The target was the type VI secretion system tip protein VgrG from Photobacterium.

Target sequence: MASGLQFTFTVEGLDASTFAVTEFRGSDGLSLPFSFSIDLASRNPSLSPNDTVDRNCSLSVWREGELKQQWFGIVAGFSQGDTGYHHTLYQVQMIPPIGRLALRHNSRIFGGDSN

Starting nanobody, numbered sequentially along its chain: QVQLVESGGGLVQPGGSLRLSCAASGSIFSVFNMGWYRQAPGKQRELVAHISRSGSTDYADSVKGRFTISRDNAKNTVYLQMNSLKPEDTAVYYCNETIRASFDGKPAYTAYGDSWGQGTQVTVSS

Computed backbone of the complex, before any changes:
């Protein structure tokens, strides 16, 4: 039975209990870098891109306490959604670590050679 | 913490209709995706209908066109309208928070943790 899977998402510098995964979408092809969009809930209503973007993160899949799959990457995007009664929704974009350089260069205007 | 109470089950003839309700108490109903599951005697529990936080729906092939899931976030309630009922729909029906994972465009659904209500019995007798 597929029921009983647990999903965890952690960000370096935040407690492991900060986020609950409510949904994720993405791809992990052999010839393509992975990219995930992860929907999260947290009891902390005040998380911001400064707390998360550019930090190392992991997405893990568990069944009956056994790790079944895990990805490591960086937070490339972070946004706040609706606030529930005791939780706030967030969305994260997670990419492989090598993608960090592309995001920084693509978001800036340079007057000369980069690097 | 979320507590889930299912209701609305009963005995019905084939071709009949029932409307199930799932009342959620606690603080996080509007932030999670929800699903209706069923378990017949001797069988594994299966997802029959899913509704996202924003209202998008998905159904098992066995119930498409006959069942409709809906939610009322103001009342913290999820509904399952079941039409054209068949004997094979006989089961205990449960609601639960449901994680939707999508990998390479193919969705998969699983219940959040192992916390279940008592369910509501649906019996379709020919």
């Amino acid at each position: 039975m597929a029921s009983g899977l647990q999903f965890t998402f952690t960000v370096e510098g935040l407690d492991a209990s900060t986020f609950a995964v409510t949904e994720f979408r993405g791809s992990d092809g052999l010839s393509l870098p992975f990219s995930f969009s992860i929907d999260l809930a947290s009891r902390n209503p005040s998380l911001s891109p400064n707390d998360t973007v550019d930090r190392n993160c992991s997405l893990s899949v568990w069944r009956e306490g056994e790790l079944k799959q895990q990805w490591f990457g960086i937070v490339a995007g972070f946004s706040q959604g609706d606030t529930g009664y005791h939780h706030t929704l967030y969305q994260v974009q997670m990419i492989p670590p090598i993608g960090r350089l592309a995001l920084r260069h693509n978001s800036r205007i340079f007057g000369g050679d980069s690097n | 913490q979320v507590q889930l109470v299912e209701s609305g089950g009963g005995l019905v003839q084939p071709g009949g209709s029932l409307r199930l309700s799932c009342a959620a108490s606690g603080s996080i109903f509007s932030v999670f995706n929800m699903g209706w599951y069923r378990q017949a005697p001797g069988k594994q529990r299966e997802l029959v209908a899913h509704i996202s936080r924003s209202g998008s729906t998905d159904y098992a092939d066995s119930v498409k066109g006959r069942f409709t899931i809906s939610r009322d976030n103001a009342k913290n309630t999820v509904y399952l309208q079941m039409n054209s009922l068949k004997p094979e729909d006989t089961a205990v029906y449960y609601c639960n928070e449901t994680i939707r994972a999508s990998f390479d465009g193919k969705p998969a659904y699983t219940a959040y943790g192992d916390s279940w209500g008592q369910g509501t019995q649906v019996t379709v007798s020919s």

All structures, and every judgement of whether an edit raised, lowered or preserved binding, came from computation rather than measurement.

## Step 1: D104Y

When D104Y was introduced, the predicted verdict for binding was impairment. The edit traded an acidic side chain in the binder's CDR3 loop for a large aromatic one. Neither version had a reliable placement on the target, so contacts could not explain the loss. The starting design remained the current lead.

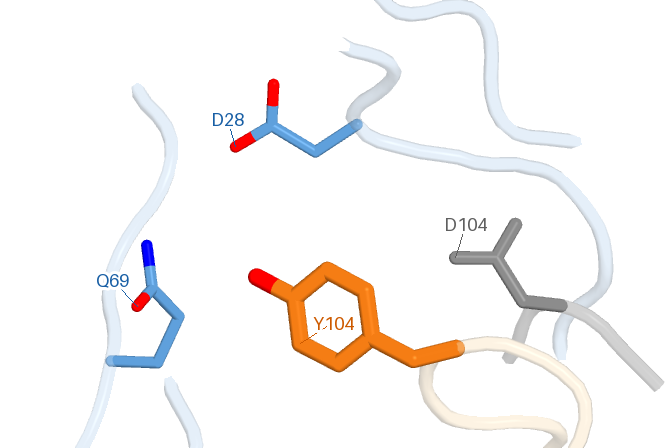
D104Y near target Asp28 and Gln69, with the old binder laid onto the new pose, the old side chain gray, the new one orange and target residues blue. Throughout, dashed lines are the polar contacts of just the one model drawn; a bond that most other predictions lack is treated as absent in the text.

## Step 2: F32M+R100Y

Against the target, the F32M+R100Y form was predicted to perform worse than the current lead. CDR1 lost an aromatic ring, while CDR3 gained one at the cost of a positive charge. The binding position stayed uncertain, and neither edit could be blamed separately.

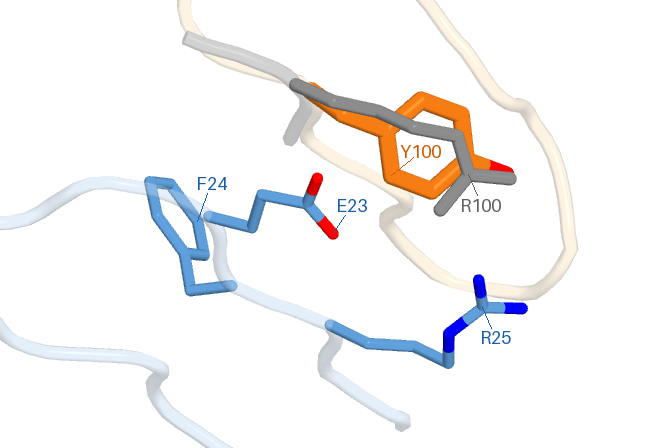
R100Y with target Glu23, Phe24 and Arg25.

## Step 3: F103D

F103D amounted to a downgrade in predicted binding. It put a small, charged group in place of a hydrophobic ring in CDR3. That ring may have offered useful packing surface, but there was no trustworthy pose in which to check.

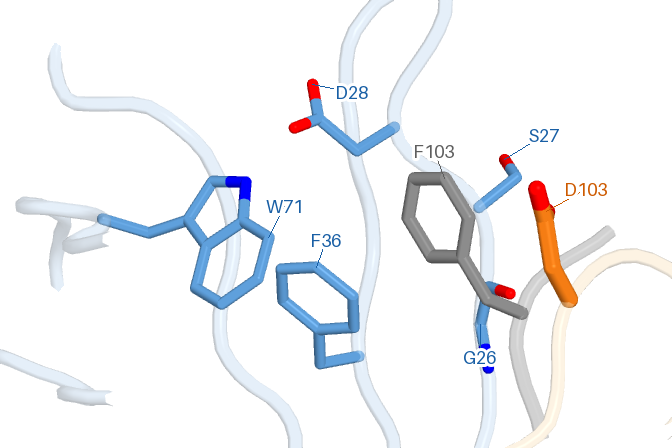
F103D with target Gly26, Ser27, Asp28, Phe36 and Trp71.

## Step 4: S102Y+T110L

With S102Y+T110L in place, the computed verdict was essentially no change. Both edits enlarged small polar residues in CDR3, yet the nanobody still found no convincing position on the target. The pair was not kept.

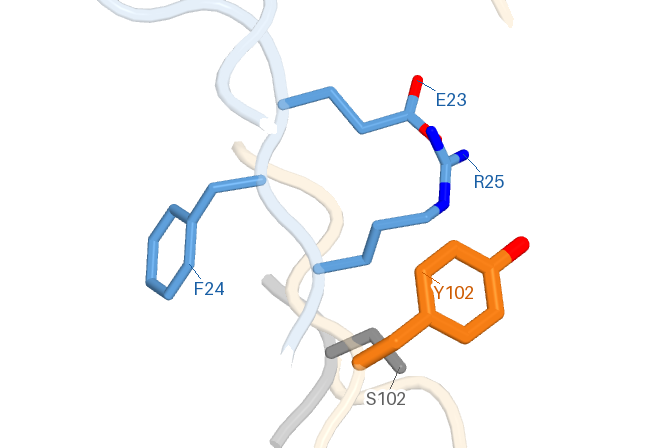
S102Y with target Glu23, Phe24 and Arg25.

## Step 5: V31L+R100F

The V31L+R100F form was expected to bind less well than the current lead, and again no dependable pose emerged. As in step 2, an aromatic residue replaced the binder's Arg100. That hinted at a preference for the basic side chain, although a CDR1 edit accompanied it each time.

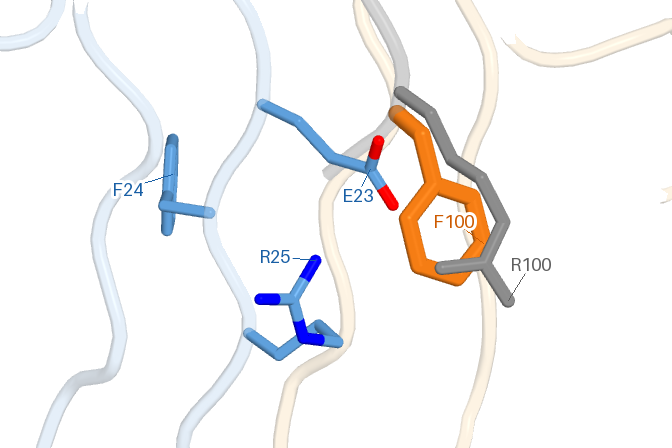
R100F with target Glu23, Phe24 and Arg25.

## Step 6: Y112R+D114N

Y112R+D114N came out as a large upgrade to predicted binding, and this design became the current lead. A credible pose now appeared. In CDR3, the new Arg112 grazed target Leu5, Ala20 and Val21, while Asn114 lay lightly against target Ala2, Ser3, Gly4 and Glu64.

Such faint contacts hardly explained so large a gain. Removing a negative charge near target Glu64 may have relieved repulsion, or the edits may have helped the loop adopt a suitable shape. Their contributions were not separated.

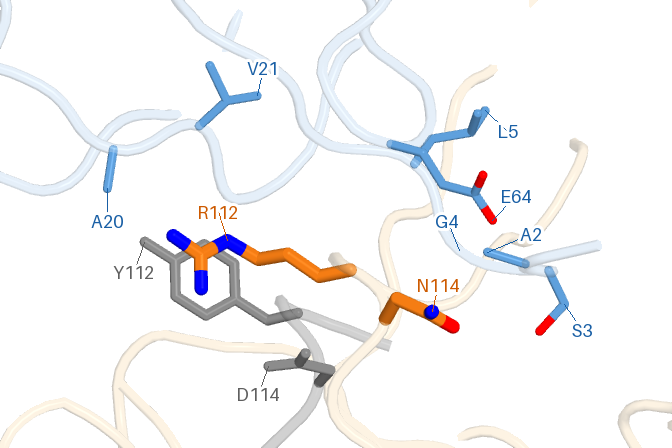
Y112R+D114N with target Ala2, Ser3, Gly4, Leu5, Ala20, Val21 and Glu64.

## Step 7: D104N

On introducing D104N, the predicted verdict was little change, and the edit was set aside. Both Asp and Asn at this CDR3 position packed against target Ser27 and hydrogen-bonded to target Gly26, backbone to backbone. Such a bond does not use the side chain, which plausibly explains why swapping an acid for a similarly sized amide mattered so little here.

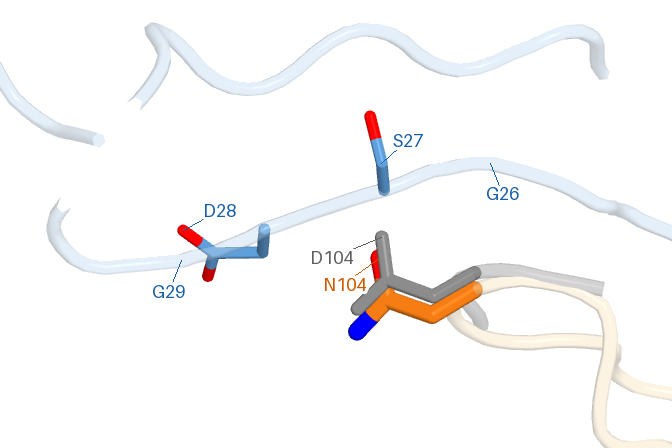
D104N with target Gly26, Ser27, Asp28 and Gly29.

## Step 8: V31H+R100Y+T110W

The V31H+R100Y+T110W form performed far worse than the current lead in the predictions, and the pose became unreliable again. All three original residues had been working at the interface. The binder's Val31 had packed against target Ala41, His87 and Leu89. Its Arg100 had lain along target Glu23, forming a salt bridge, and shared a backbone hydrogen bond with target Phe24. Its Thr110 had packed against target Leu5 and Phe7 and hydrogen-bonded to the backbone of target Ser3.

Bulky rings may have crowded these sites, and tyrosine could not replace the salt bridge, but no single edit could be held responsible.

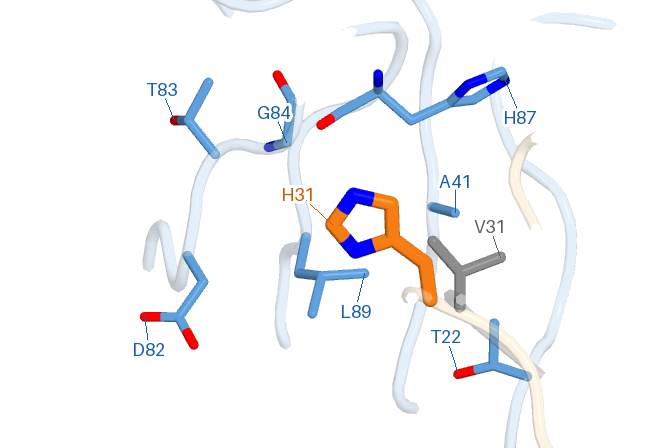
V31H with target Thr22, Ala41, Asp82, His87 and Leu89.

## Step 9: F103W

F103W was an upgrade to modelled binding and was carried forward. The binder's Phe103 had packed against target Phe24, Asp28, Phe36 and Trp71. Tryptophan gave up Phe24, kept the others and added target Gly26 and Ser27. Its broader ring probably covered this partly aromatic patch more fully, and glycine, lacking a side chain, leaves room for a ring to lie close. A need for aromatic surface here would also fit the poorer result with aspartate in step 3.

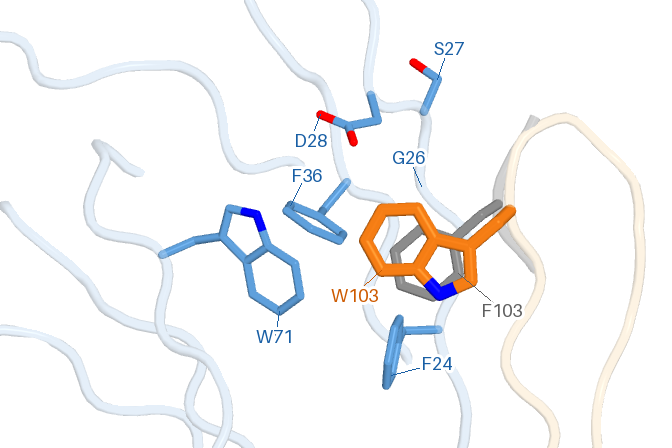
F103W with target Phe24, Gly26, Ser27, Asp28, Phe36 and Trp71.

## Step 10: R53Y

When R53Y was made, the computed verdict for binding was impairment, so Arg53 stayed. This CDR2 arginine had only brushed target Leu89, whereas tyrosine packed against it. The contacts therefore did not explain the loss: closer packing was no guarantee of a better design.

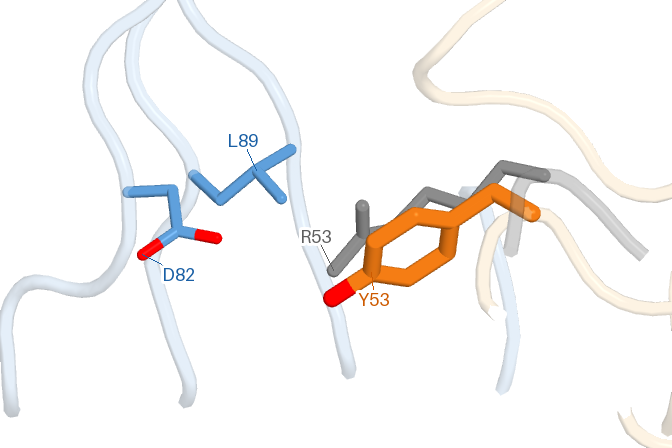
R53Y with target Asp82 and Leu89.

## Step 11: D104N

This time the D104N form was predicted to outperform the current lead, and it took over that role. The binder's Asn104 kept the backbone bond to target Gly26 and the packing on Ser27, and added hydrogen bonds to both the backbone and the side chain of target Asp28. An amide can donate hydrogen bonds to a carboxylate, which a charged aspartate would repel.

The only difference from step 7 was the neighbouring Trp103, which may have positioned the loop so that the amide could reach. A neutral edit was thus worth revisiting once its surroundings had changed.

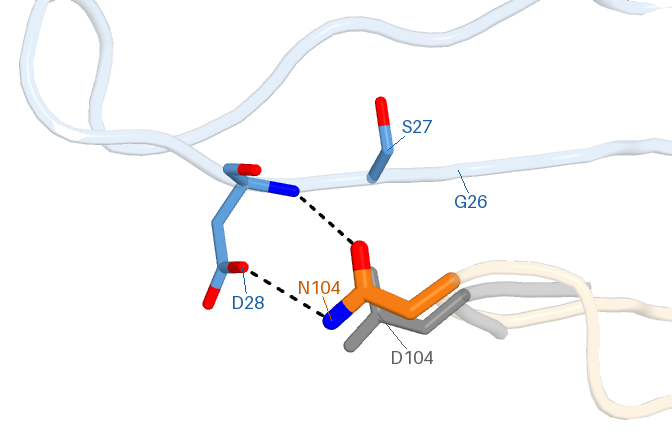
D104N with target Gly26, Ser27 and Asp28.

## Step 12: N33M+R100K+A101Y

N33M+R100K+A101Y counted as an upgrade to predicted binding, and all three edits entered the current lead. In CDR1, Asn33 had hydrogen-bonded to target Glu23, whereas Met33 made no lasting contact. In CDR3, Lys100 kept the packing on target Glu23 and the backbone bond to target Phe24 but lacked arginine's salt bridge. Tyr101 packed against target Phe7 as well as Phe24, which alanine had already reached. Elsewhere, the binder's Ile28 gained packing on target Arg43, and its Ile99 lost contact with target Phe24.

Added packing may have outweighed the lost polar bonds, though no edit was isolated. The salt bridge was evidently dispensable in this combination.

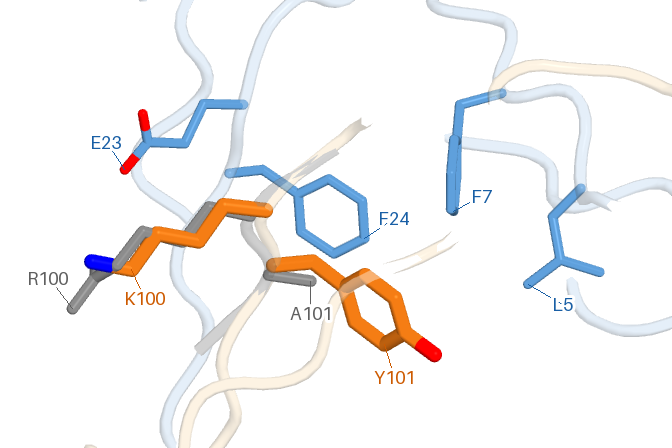
R100K+A101Y with target Leu5, Phe7, Glu23 and Phe24.

## Step 13: S30A

With S30A, the predicted verdict was no real change, and serine was retained. Either residue at this CDR1 position only skimmed target His87, suggesting that the hydroxyl contributed little at the rim of the interface.

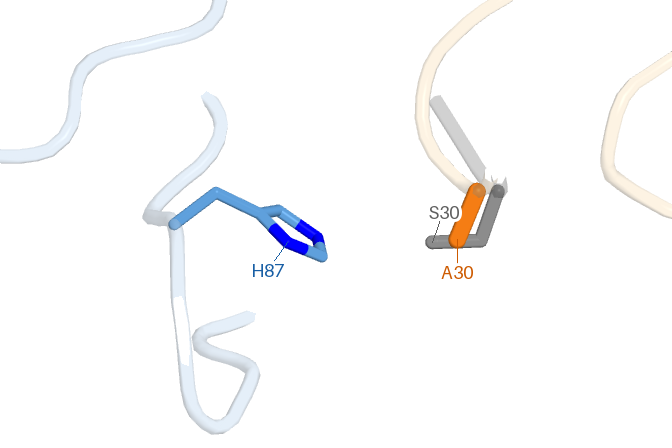
S30A with target His87.

## Step 14: Y101R

Against the target, the Y101R form was computed to be on a par with the current lead and was not adopted. Like tyrosine, arginine packed against target Phe7 and Phe24, while the binder's Ser102 gained contact with target Arg25. Arginine's long chain and flat charged tip can both lie against aromatic rings, so reach may have mattered more here than aromaticity.

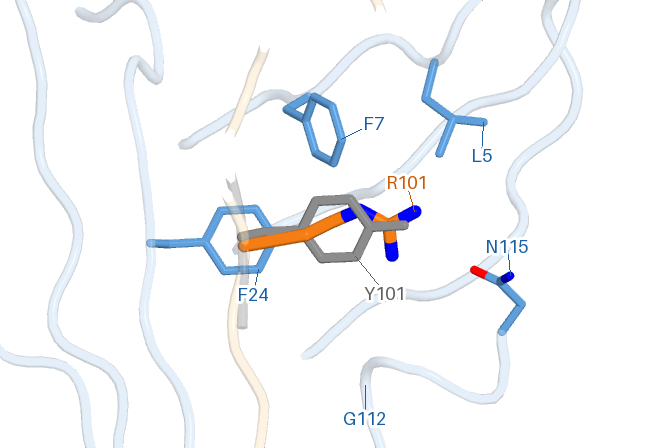
Y101R with target Leu5, Phe7, Phe24, Gly112 and Asn115.

## Step 15: S102T

S102T was a neutral edit for predicted binding and was not kept. Threonine preserved serine's backbone hydrogen bonds to target Phe24 and Gly26 and added packing on target Arg25, but the binder's Trp103 lost contact with target Phe34. The gain and loss may have cancelled at a position that worked mainly through its backbone.

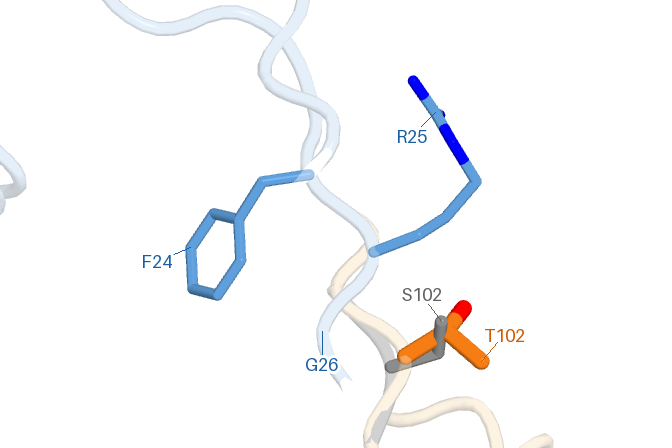
S102T with target Phe24, Arg25 and Gly26.

## What the target favored

The best design came from step 12 and carried N33M+R100K+A101Y+F103W+D104N+Y112R+D114N. It had a confidently modelled interface and was predicted to bind far better than the start.

Final nanobody: QVQLVESGGGLVQPGGSLRLSCAASGSIFSVFMMGWYRQAPGKQRELVAHISRSGSTDYADSVKGRFTISRDNAKNTVYLQMNSLKPEDTAVYYCNETIKYSWNGKPAYTARGNSWGQGTQVTVSS

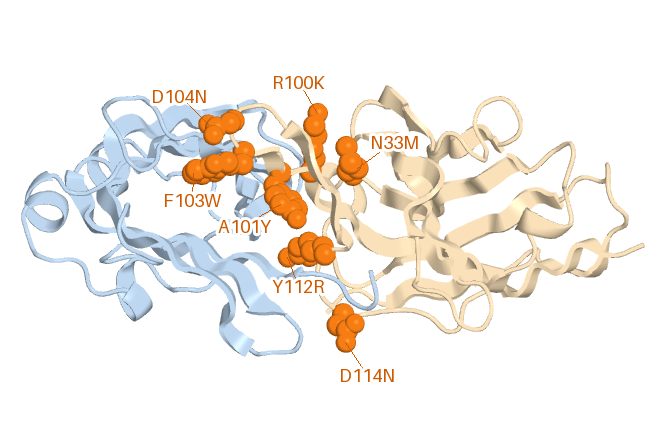
The whole final complex, with the target pale blue, the binder pale orange and side chains that differ from the start as orange spheres.

The predictions favored a CDR3 that paired its backbone with the target's strands. Binder residues 100, 102 and 104 bonded along target Phe24 and Gly26, and Ala111 and Gly113 along target Gly4 and Leu5. Framework Arg45 added a backbone bond to target Met1.

On that scaffold, the preferred binder side chains were a broad aromatic at 103 over target Gly26 to Asp28, Phe34 and Phe36, and beside it an amide at 104 facing target Asp28. Position 101 accepted tyrosine or arginine against target Phe7 and Phe24, position 102 serine or threonine, and position 100 a long basic residue along target Glu23. Binder Ile99 and Thr110 also packed on target Phe7, while Ile28, Val31 and Phe32 covered the patch around target Thr22, Arg43, His87 and Leu89. Arg112 and Asn114 were best kept as a pair, since the largest predicted gain came with them.

The predictions argued against aspartate at binder position 103, tyrosine at 53 and, in the starting background, tyrosine at 104. They also disfavored aromatics at 100 and larger residues at 31, although those were tried only alongside other edits.